# Substitutions in an antibody Fv against Clostridiaceae HPr

The binder covers a surface of the phosphocarrier protein HPr from Clostridiaceae that spans two helices, neighbouring loops and the edge of a sheet. It is an antibody Fv, with heavy-chain (HC) and light-chain (LC) residues numbered sequentially along each chain. All structures and binding effects are computed and await experimental confirmation.

Target sequence: MIRKEFVIRNELGLHSRAAALFVKTTNKFMSDIFIERQDEKVNAKSIMGIMALGISKNSKITIVIDGPDEMEAIKALEKVINEDLLNL

Starting Fv: VH: QVQLVQSGAEVKKPGSSVKVSCKASGGTLSNNLISWVRQAPGQGLEWMGGILSFAGFTNYAQKFQGRVTITADESTSTAYMELSSLRSEDTAVYYCARDTSLLEGYDLLDIWGQGTMVTVSS VL: DIQMTQSPSTLSASVGDRVTITCRASQSIYNFLAWYQQKPGKAPKLLIYKASTLYSGVPSRFSGSGSGTEFTLTISSLQPDDFATYYCQQGYTFQYTFGGGTKVEIK

Computed backbone of the complex, before any changes:
Amino acid sequence: MIRKEFVIRNELGLHSRAAALFVKTTNKFMSDIFIERQDEKVNAKSIMGIMALGISKNSKITIVIDGPDEMEAIKALEKVINEDLLNL
Amino acid sequence: QVQLVQSGAEVKKPGSSVKVSCKASGGTLSNNLISWVRQAPGQGLEWMGGILSFAGFTNYAQKFQGRVTITADESTSTAYMELSSLRSEDTAVYYCARDTSLLEGYDLLDIWGQGTMVTVSS
Amino acid sequence: DIQMTQSPSTLSASVGDRVTITCRASQSIYNFLAWYQQKPGKAPKLLIYKASTLYSGVPSRFSGSGSGTEFTLTISSLQPDDFATYYCQQGYTFQYTFGGGTKVEIK
């Protein structure tokens, strides 16, 4: 199980096409992936769940990954959040 | 009351394409996830793909990847599903369905269109 | 993909019977499971979501339970309107999959 904190720095946060890219990435992995924010835990593989969280620029989120490919998943999500979303 | 109204039944030849429309009455598509689900005669339900047009999000079931294209026109509140290279096993009722519970964050299909029968025959 | 397995495939019952239908997922889907009812020639209708939450307007004789990999739909006292085919659906991943269906027939 991997638990890592991120700060969302792209203009859209996890909305619109940024949410779409994020969710397409999470769905590539067999591991369970959740976002924890404040008192909420949301399925990070759900586009409806991600959109409902309302994560904006400069939000701090914790991603929890648990499963057989968790190391690959965390590397992909680090790249998406810190690189790919900034180039949308 | 929101309703999904689909285009009429179609008869197609093998190798051709079909495009089914799904119009949302009483609302827009922008915050609504629209899925396409088919059902061959006497068979179960099979998810084909879905679109959330506001997010520019589309996803397709692996079985249909490369043959299905799902689009939406927000100005007319209409989603479309196009299936190409038709064959007899594509004979089915095609449903559109939407998730209007975005704020609840659950992936479910709470409103369904009436279905469109597509018959593929020589 | 997450495989959803329903049992039984067909069930014969009488009005007033308690009916139980099961659905198993090939991996944990937590509580991201929905149940649908479908009558011949009609579109499916949502009955239950979040494994156990009754959708608006659905009679209270319907209930759902379970989490993880095993789920049940129960009809406490079968009514004539309940003879139909029932499907479970996982919404945990955006590769939605349905169970094979359970046809509830009159005995």

Initially, the HC covers a largely nonpolar patch that includes target A20, V23, I47, M48 and M51, while the LC lies across target N27, D32, F34 and N43. Each mutant is compared with the parent sequence, meaning the best design up to that point.

## HC L102I

HC L102, in CDR-H3, has no persistent contact with the target. The L102I mutation is predicted to leave affinity about the same. Isoleucine reaches target M48 and M51, a reasonable nonpolar match that brings no evident gain. The parent sequence stays.

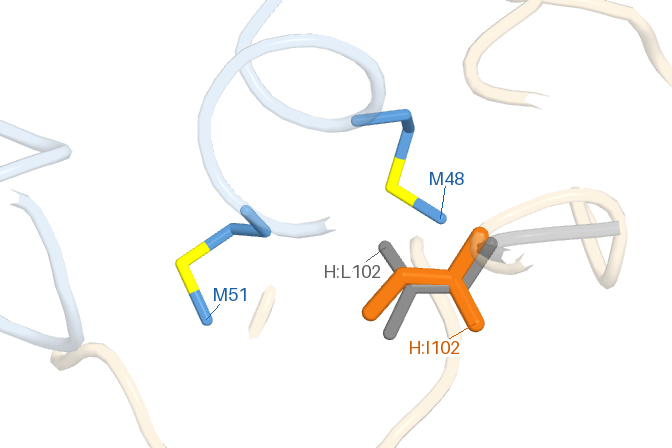
HC L102I beside target M48 and M51, with the old side chain gray, the new one orange and target residues blue. The close-ups each come from a single predicted structure, whose polar contacts are dashed; the text counts only contacts that most of the models share.

## HC D107A

HC D107, in CDR-H3, rests against target S46 and hydrogen-bonds to it. With D107A, the binder is predicted to bind less tightly. The mutant cannot be placed reliably on the target and is dropped. Alanine lacks the carboxylate, so losing the hydrogen bond is the likely cause.

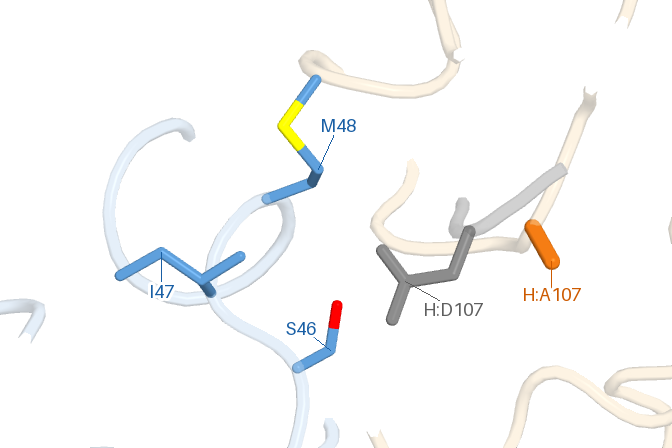
HC D107A with target S46, I47 and M48.

## HC N31D + LC T93N

HC N31, in CDR-H1, makes no lasting contact, and LC T93, in CDR-L3, grazes target N27 and K45. For N31D + T93N, predicted binding gets worse. The binding mode becomes uncertain, leaving the effects of the added charge and the new amide unresolved. Neither is kept.

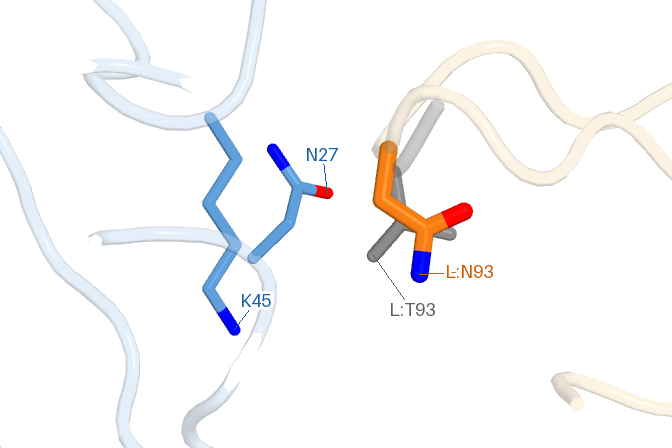
LC T93N, overlaid on the parent pose, with target N27 and K45.

## HC A55R + LC F32G

HC A55, in CDR-H2, sits against target S16, and LC F32, in CDR-L1, against target N43. The A55R + F32G pair is predicted to compromise affinity severely. It yields no dependable complex and is discarded. Arginine may crowd a small site near the positive target R17, while glycine removes an aromatic contact; either could be responsible.

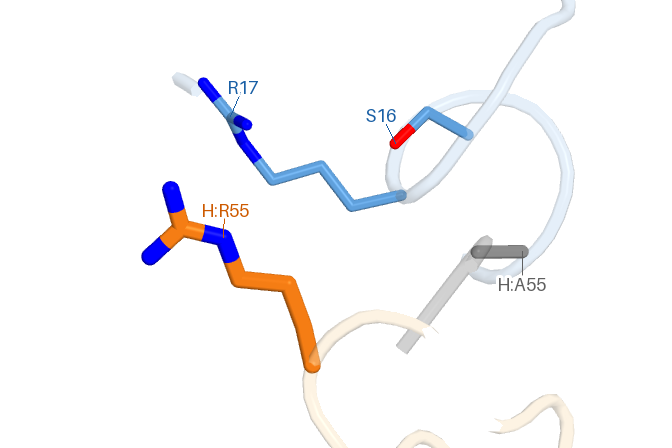
HC A55R, overlaid on the parent pose, with target S16 and R17.

## LC Y30V

LC Y30, in CDR-L1, hydrogen-bonds to target D32 and lies against D32 and F34 of the target sheet. With Y30V, the binder is expected to hold the target less tightly. Its placement is unclear, and the parent sequence stays. Valine probably falls short because it has neither the hydroxyl for the aspartate nor a ring for the phenylalanine.

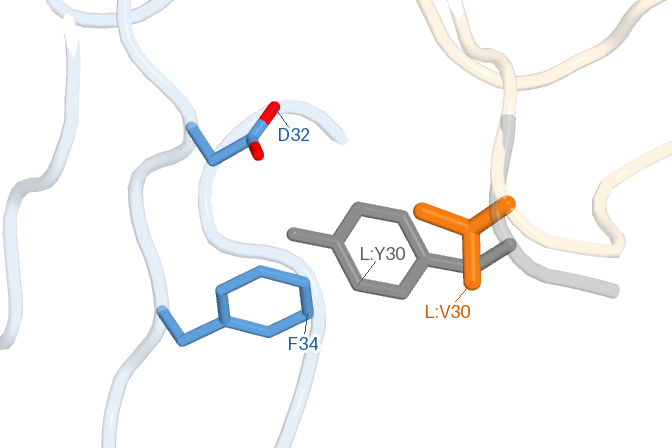
LC Y30V with target D32 and F34.

## LC T93R

LC T93 makes only glancing contact with target N27 and K45. With T93R, predicted binding gets better. Arginine hydrogen-bonds to the backbone of target N27. Its long reach and ability to donate to a carbonyl apparently outweigh the like charge of nearby target K45. T93R enters the parent sequence.

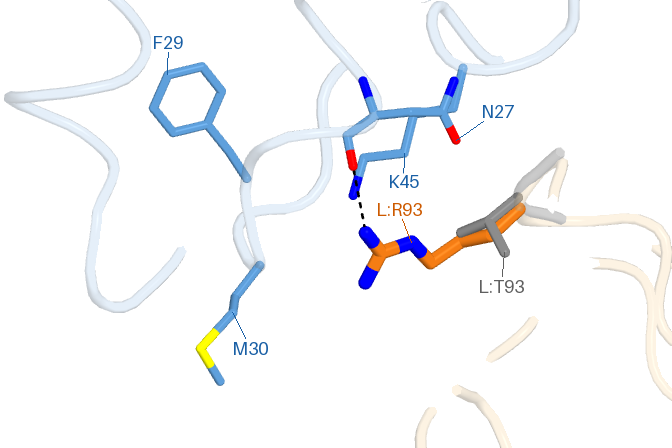
LC T93R with target N27, F29, M30 and K45.

## HC Y106I

HC Y106, in CDR-H3, has no regular partner on the target. The Y106I mutation boosts predicted affinity and is carried forward. Isoleucine has no such partner either, although LC R93 now leans against target K45. An indirect effect through loop shape is possible, but the local contacts do not explain the gain.

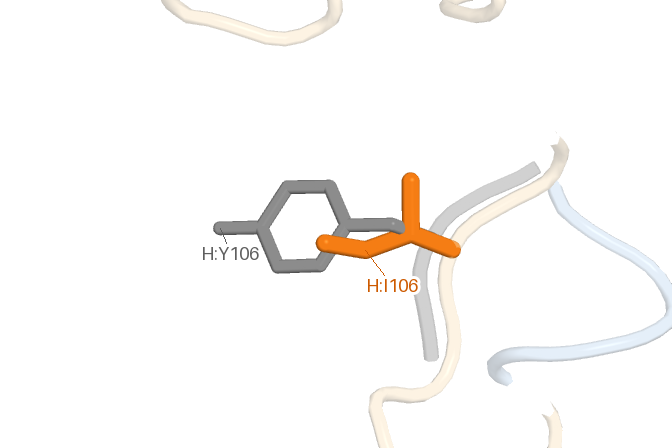
HC Y106I, with no target residue close enough to draw.

## LC Y30M + LC Y92L

LC Y30 and the CDR-L3 residue Y92 both hydrogen-bond to target D32. LC Y30 also contacts target F34, while LC Y92 meets target N43 through packing and a backbone hydrogen bond. With Y30M + Y92L, the binder is predicted to bind far less tightly. No reliable arrangement emerges, plausibly because neither replacement can serve the aspartate as a hydroxyl does. Both tyrosines stay.

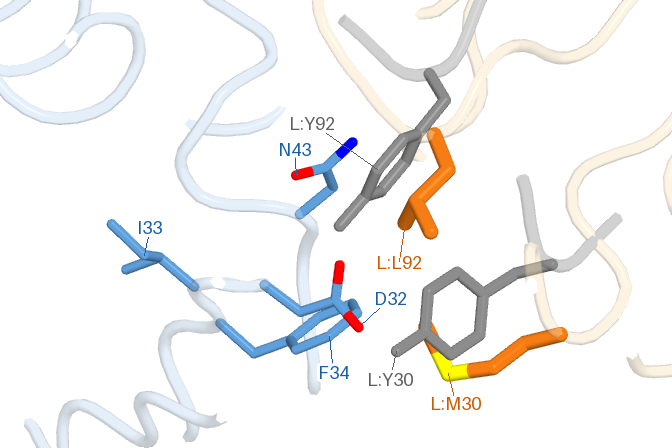
LC Y30M and Y92L with target D32, I33, F34 and N43.

## HC L33F + HC A55Y + LC Y30L

HC L33, in CDR-H1, contacts target I47 and M48 in this parent; HC A55 meets target S16, and LC Y30 engages target D32 and F34. For L33F + A55Y + Y30L, predicted binding gets much worse. The complex is poorly defined, and the mutant is dropped. Losing the LC tyrosine again may contribute, as may crowding by the larger HC side chains.

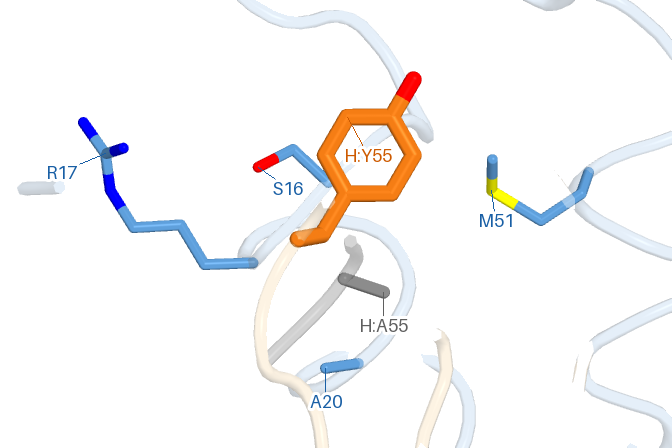
HC A55Y with target S16, R17, A20 and M51.

## HC N32Y + HC L102I

HC N32, in CDR-H1, has no sustained contact, while HC L102 now touches target M48. The N32Y + L102I pair raises predicted affinity, and both are kept. HC I102 contacts target M48 and M51, whereas HC Y32 remains off the interface. HC F57 also gains contact with target V23, and LC F94 with target I47. Because L102I alone was neutral in an earlier parent, the benefit may depend on N32Y or on the changed background.

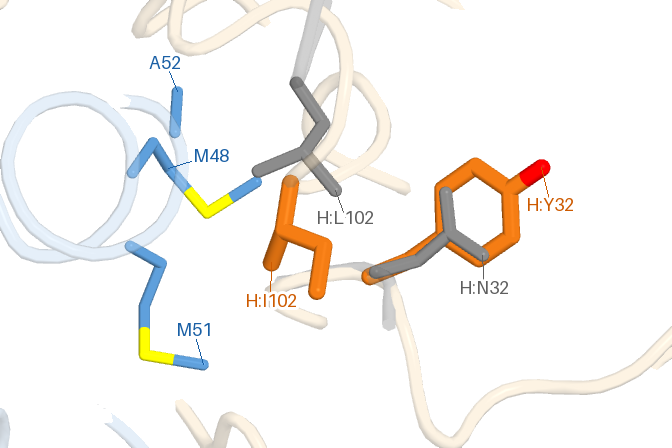
HC N32Y and L102I with target M48, M51 and A52.

## HC F57L + HC G105D + LC F32E

HC F57, in CDR-H2, covers target A20, V23, K24 and I47. HC G105, in CDR-H3, skims target M48, G49 and A52, and LC F32 contacts target N43. With F57L + G105D + F32E, the binder is expected to bind far more weakly. It has no well-defined position and is discarded. Removing two rings and placing a charge beside nonpolar residues are plausible costs that cannot be separated here.

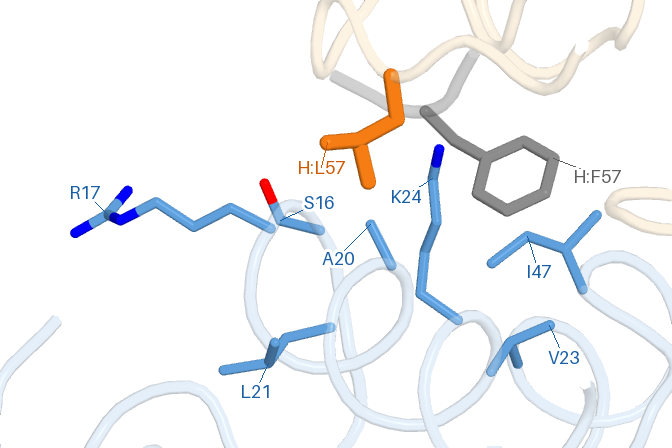
HC F57L, overlaid on the parent pose, with target S16, R17, A20, L21, V23, K24 and I47.

## HC L103Y + LC Y55E

HC L103, in CDR-H3, brushes target A52, and LC Y55, in CDR-L2, has no stable contact. For L103Y + Y55E, predicted binding gets much worse, so the parent sequence stays. Neither new residue engages the target. Target M48 gains contact with HC L52 but loses HC I102 and D107, which suggests a shift in CDR-H3 that cannot be assigned to either substitution.

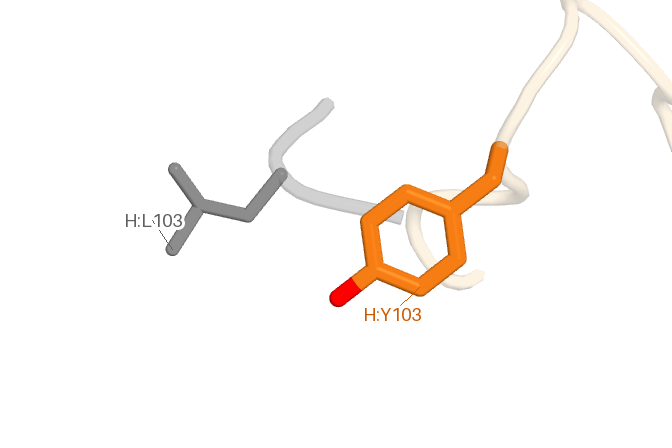
HC L103Y, with the parent overlaid on the mutant pose and no target residue close enough to draw.

## HC G56E + HC S101R + HC I102S

HC G56, in CDR-H2, grazes target A20. In CDR-H3, HC S101 grazes target M48, and HC I102 contacts both M48 and M51. The G56E + S101R + I102S combination lowers predicted affinity and is dropped. Glutamate reaches target R17, arginine finds no partner, and serine retains only target M48. That methionine also gains HC L52 and loses HC D107. Thinner nonpolar coverage of the methionines may contribute to the decline.

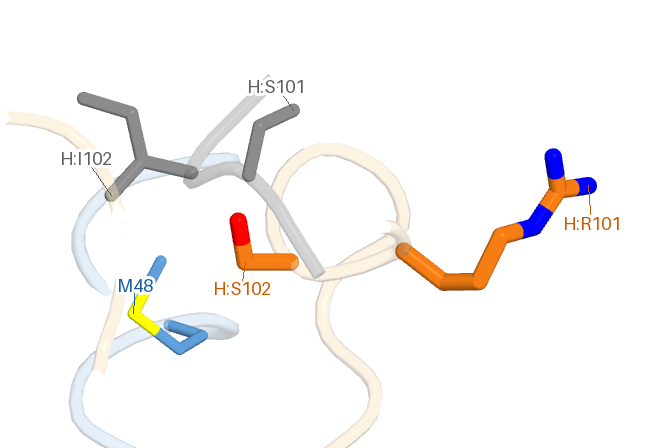
HC S101R and I102S with target M48, the parent overlaid on the mutant pose.

## HC T58W + LC R93N

HC T58, in CDR-H2, forms a backbone hydrogen bond with target K24. LC R93 now hydrogen-bonds to the backbone of target N27 and F29 and rests against K45. With T58W + R93N, the binder is predicted to bind far less tightly. Both replacements merely brush the target, those hydrogen bonds disappear, and LC F94 loses its packing against target N27 and I47. Asparagine is probably too short to replace arginine, though tryptophan may share the blame. Neither is kept.

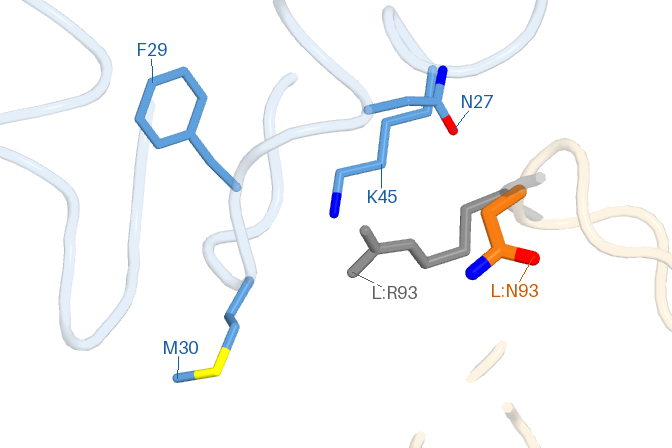
LC R93N with target N27, F29, M30 and K45.

## LC F32H

LC F32 lies against target N43. With F32H, predicted binding gets much worse, and phenylalanine stays. Histidine scarcely reaches target N43, LC R93 loses its bond to the target F29 backbone, and LC F94 loses its packing against target N27. The larger, nonpolar ring probably supports CDR-L3 as well as touching the target, consistent with the declines in mutants carrying glycine or glutamate here.

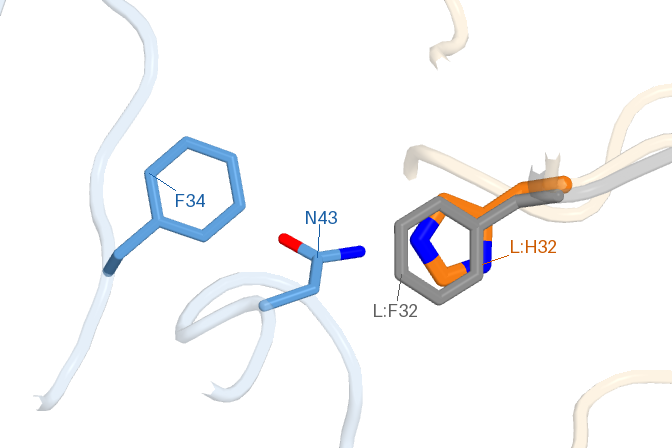
LC F32H with target F34 and N43.

## HC N31V + HC F57L + HC G105Y

HC N31 grazes target M48, HC F57 covers target A20, V23, K24 and I47, and HC G105 skims target M48, G49 and A52. The N31V + F57L + G105Y combination sharply reduces predicted affinity and is discarded. Valine still grazes target M48, and leucine loses target V23. Tyrosine reaches target V42, G49, A52 and L53, and HC F54 gains target S16. However, LC R93 loses target F29 and K45, and LC F94 loses packing against target N27. The added HC bulk may pull the LC out of register.

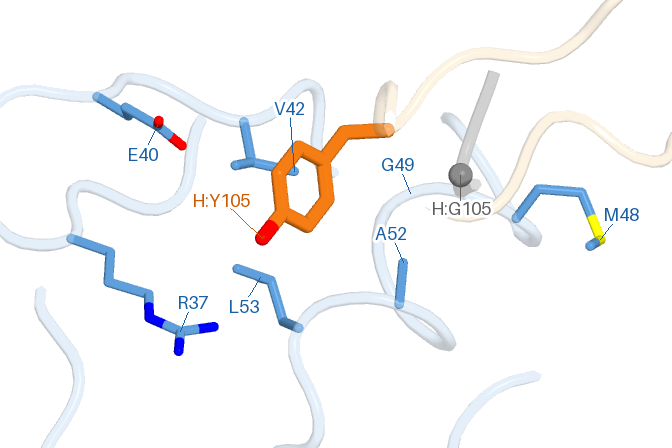
HC G105Y with target R37, E40, V42, M48, G49, A52 and L53.

## HC L103Y + HC E104S + LC Q95A

HC L103 and E104, in CDR-H3, both brush target A52, while LC Q95, in CDR-L3, has no consistent contact. With L103Y + E104S + Q95A, the binder is predicted to bind more tightly, and all three are kept. Their own contacts are unchanged, but HC I102 gains a backbone-to-backbone hydrogen bond with target A52, suggesting that the loop settles differently. No single substitution can be credited, although L103Y is evidently tolerated in this company, making LC Y55E the likelier cause of the earlier decline.

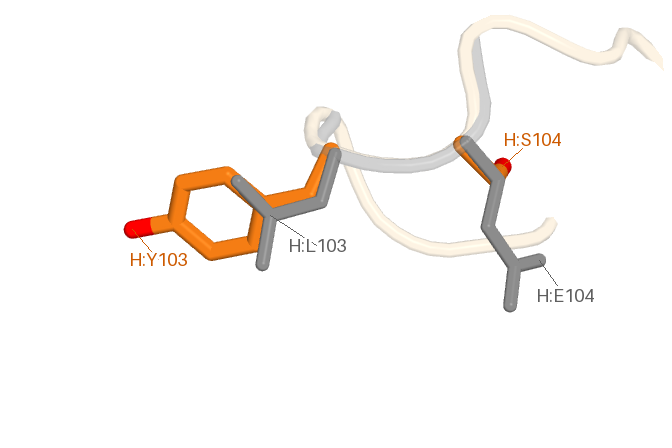
HC L103Y and E104S, with no target residue close enough to draw.

## The resulting design

The best design carries HC N32Y + L102I + L103Y + E104S + Y106I and LC T93R + Q95A. Its predicted binding is far better than that of the starting Fv, and its modelled interface is well defined.

Final Fv: VH: QVQLVQSGAEVKKPGSSVKVSCKASGGTLSNYLISWVRQAPGQGLEWMGGILSFAGFTNYAQKFQGRVTITADESTSTAYMELSSLRSEDTAVYYCARDTSIYSGIDLLDIWGQGTMVTVSS VL: DIQMTQSPSTLSASVGDRVTITCRASQSIYNFLAWYQQKPGKAPKLLIYKASTLYSGVPSRFSGSGSGTEFTLTISSLQPDDFATYYCQQGYRFAYTFGGGTKVEIK

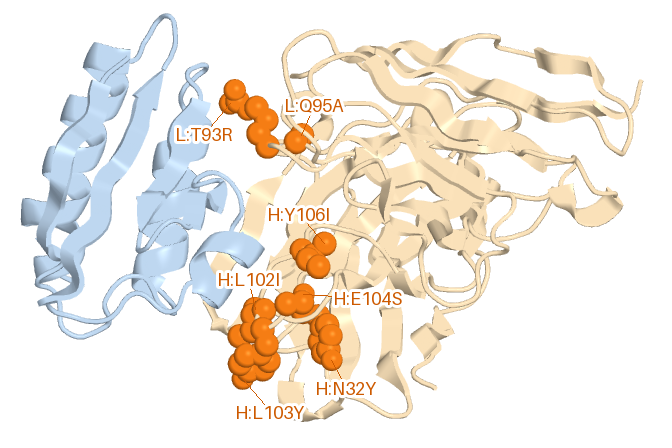
The final complex, with the target pale blue, the binder pale orange and side chains that differ from the start as orange spheres.

## What the predictions favor

On the helices, the predictions favor nonpolar coverage: HC F57 across target A20, V23, K24 and I47, and HC L52, F54, A55 and I102 around target I47, M48 and M51. The carboxylate of HC D107 serves target S46, while the backbone at HC T58 and I102 bonds to target K24 and A52.

On the sheet, they favor tyrosines at LC 30 and 92 for target D32 and F34, and phenylalanine at LC 32 against target N43. Arginine at LC 93 reaches the backbone of target N27 and F29, with LC F94 alongside on target N27 and I47.

The clearest changes to avoid are those that remove the HC D107 carboxylate, the LC Y30 phenol or the LC F32 phenyl ring. Bulk at HC 55 or 105 and leucine at HC 57 are also suspect, though tested only in combinations. Loop positions with little direct contact can shift predicted affinity either way, and new contacts are no assurance of a gain when existing hydrogen bonds are lost.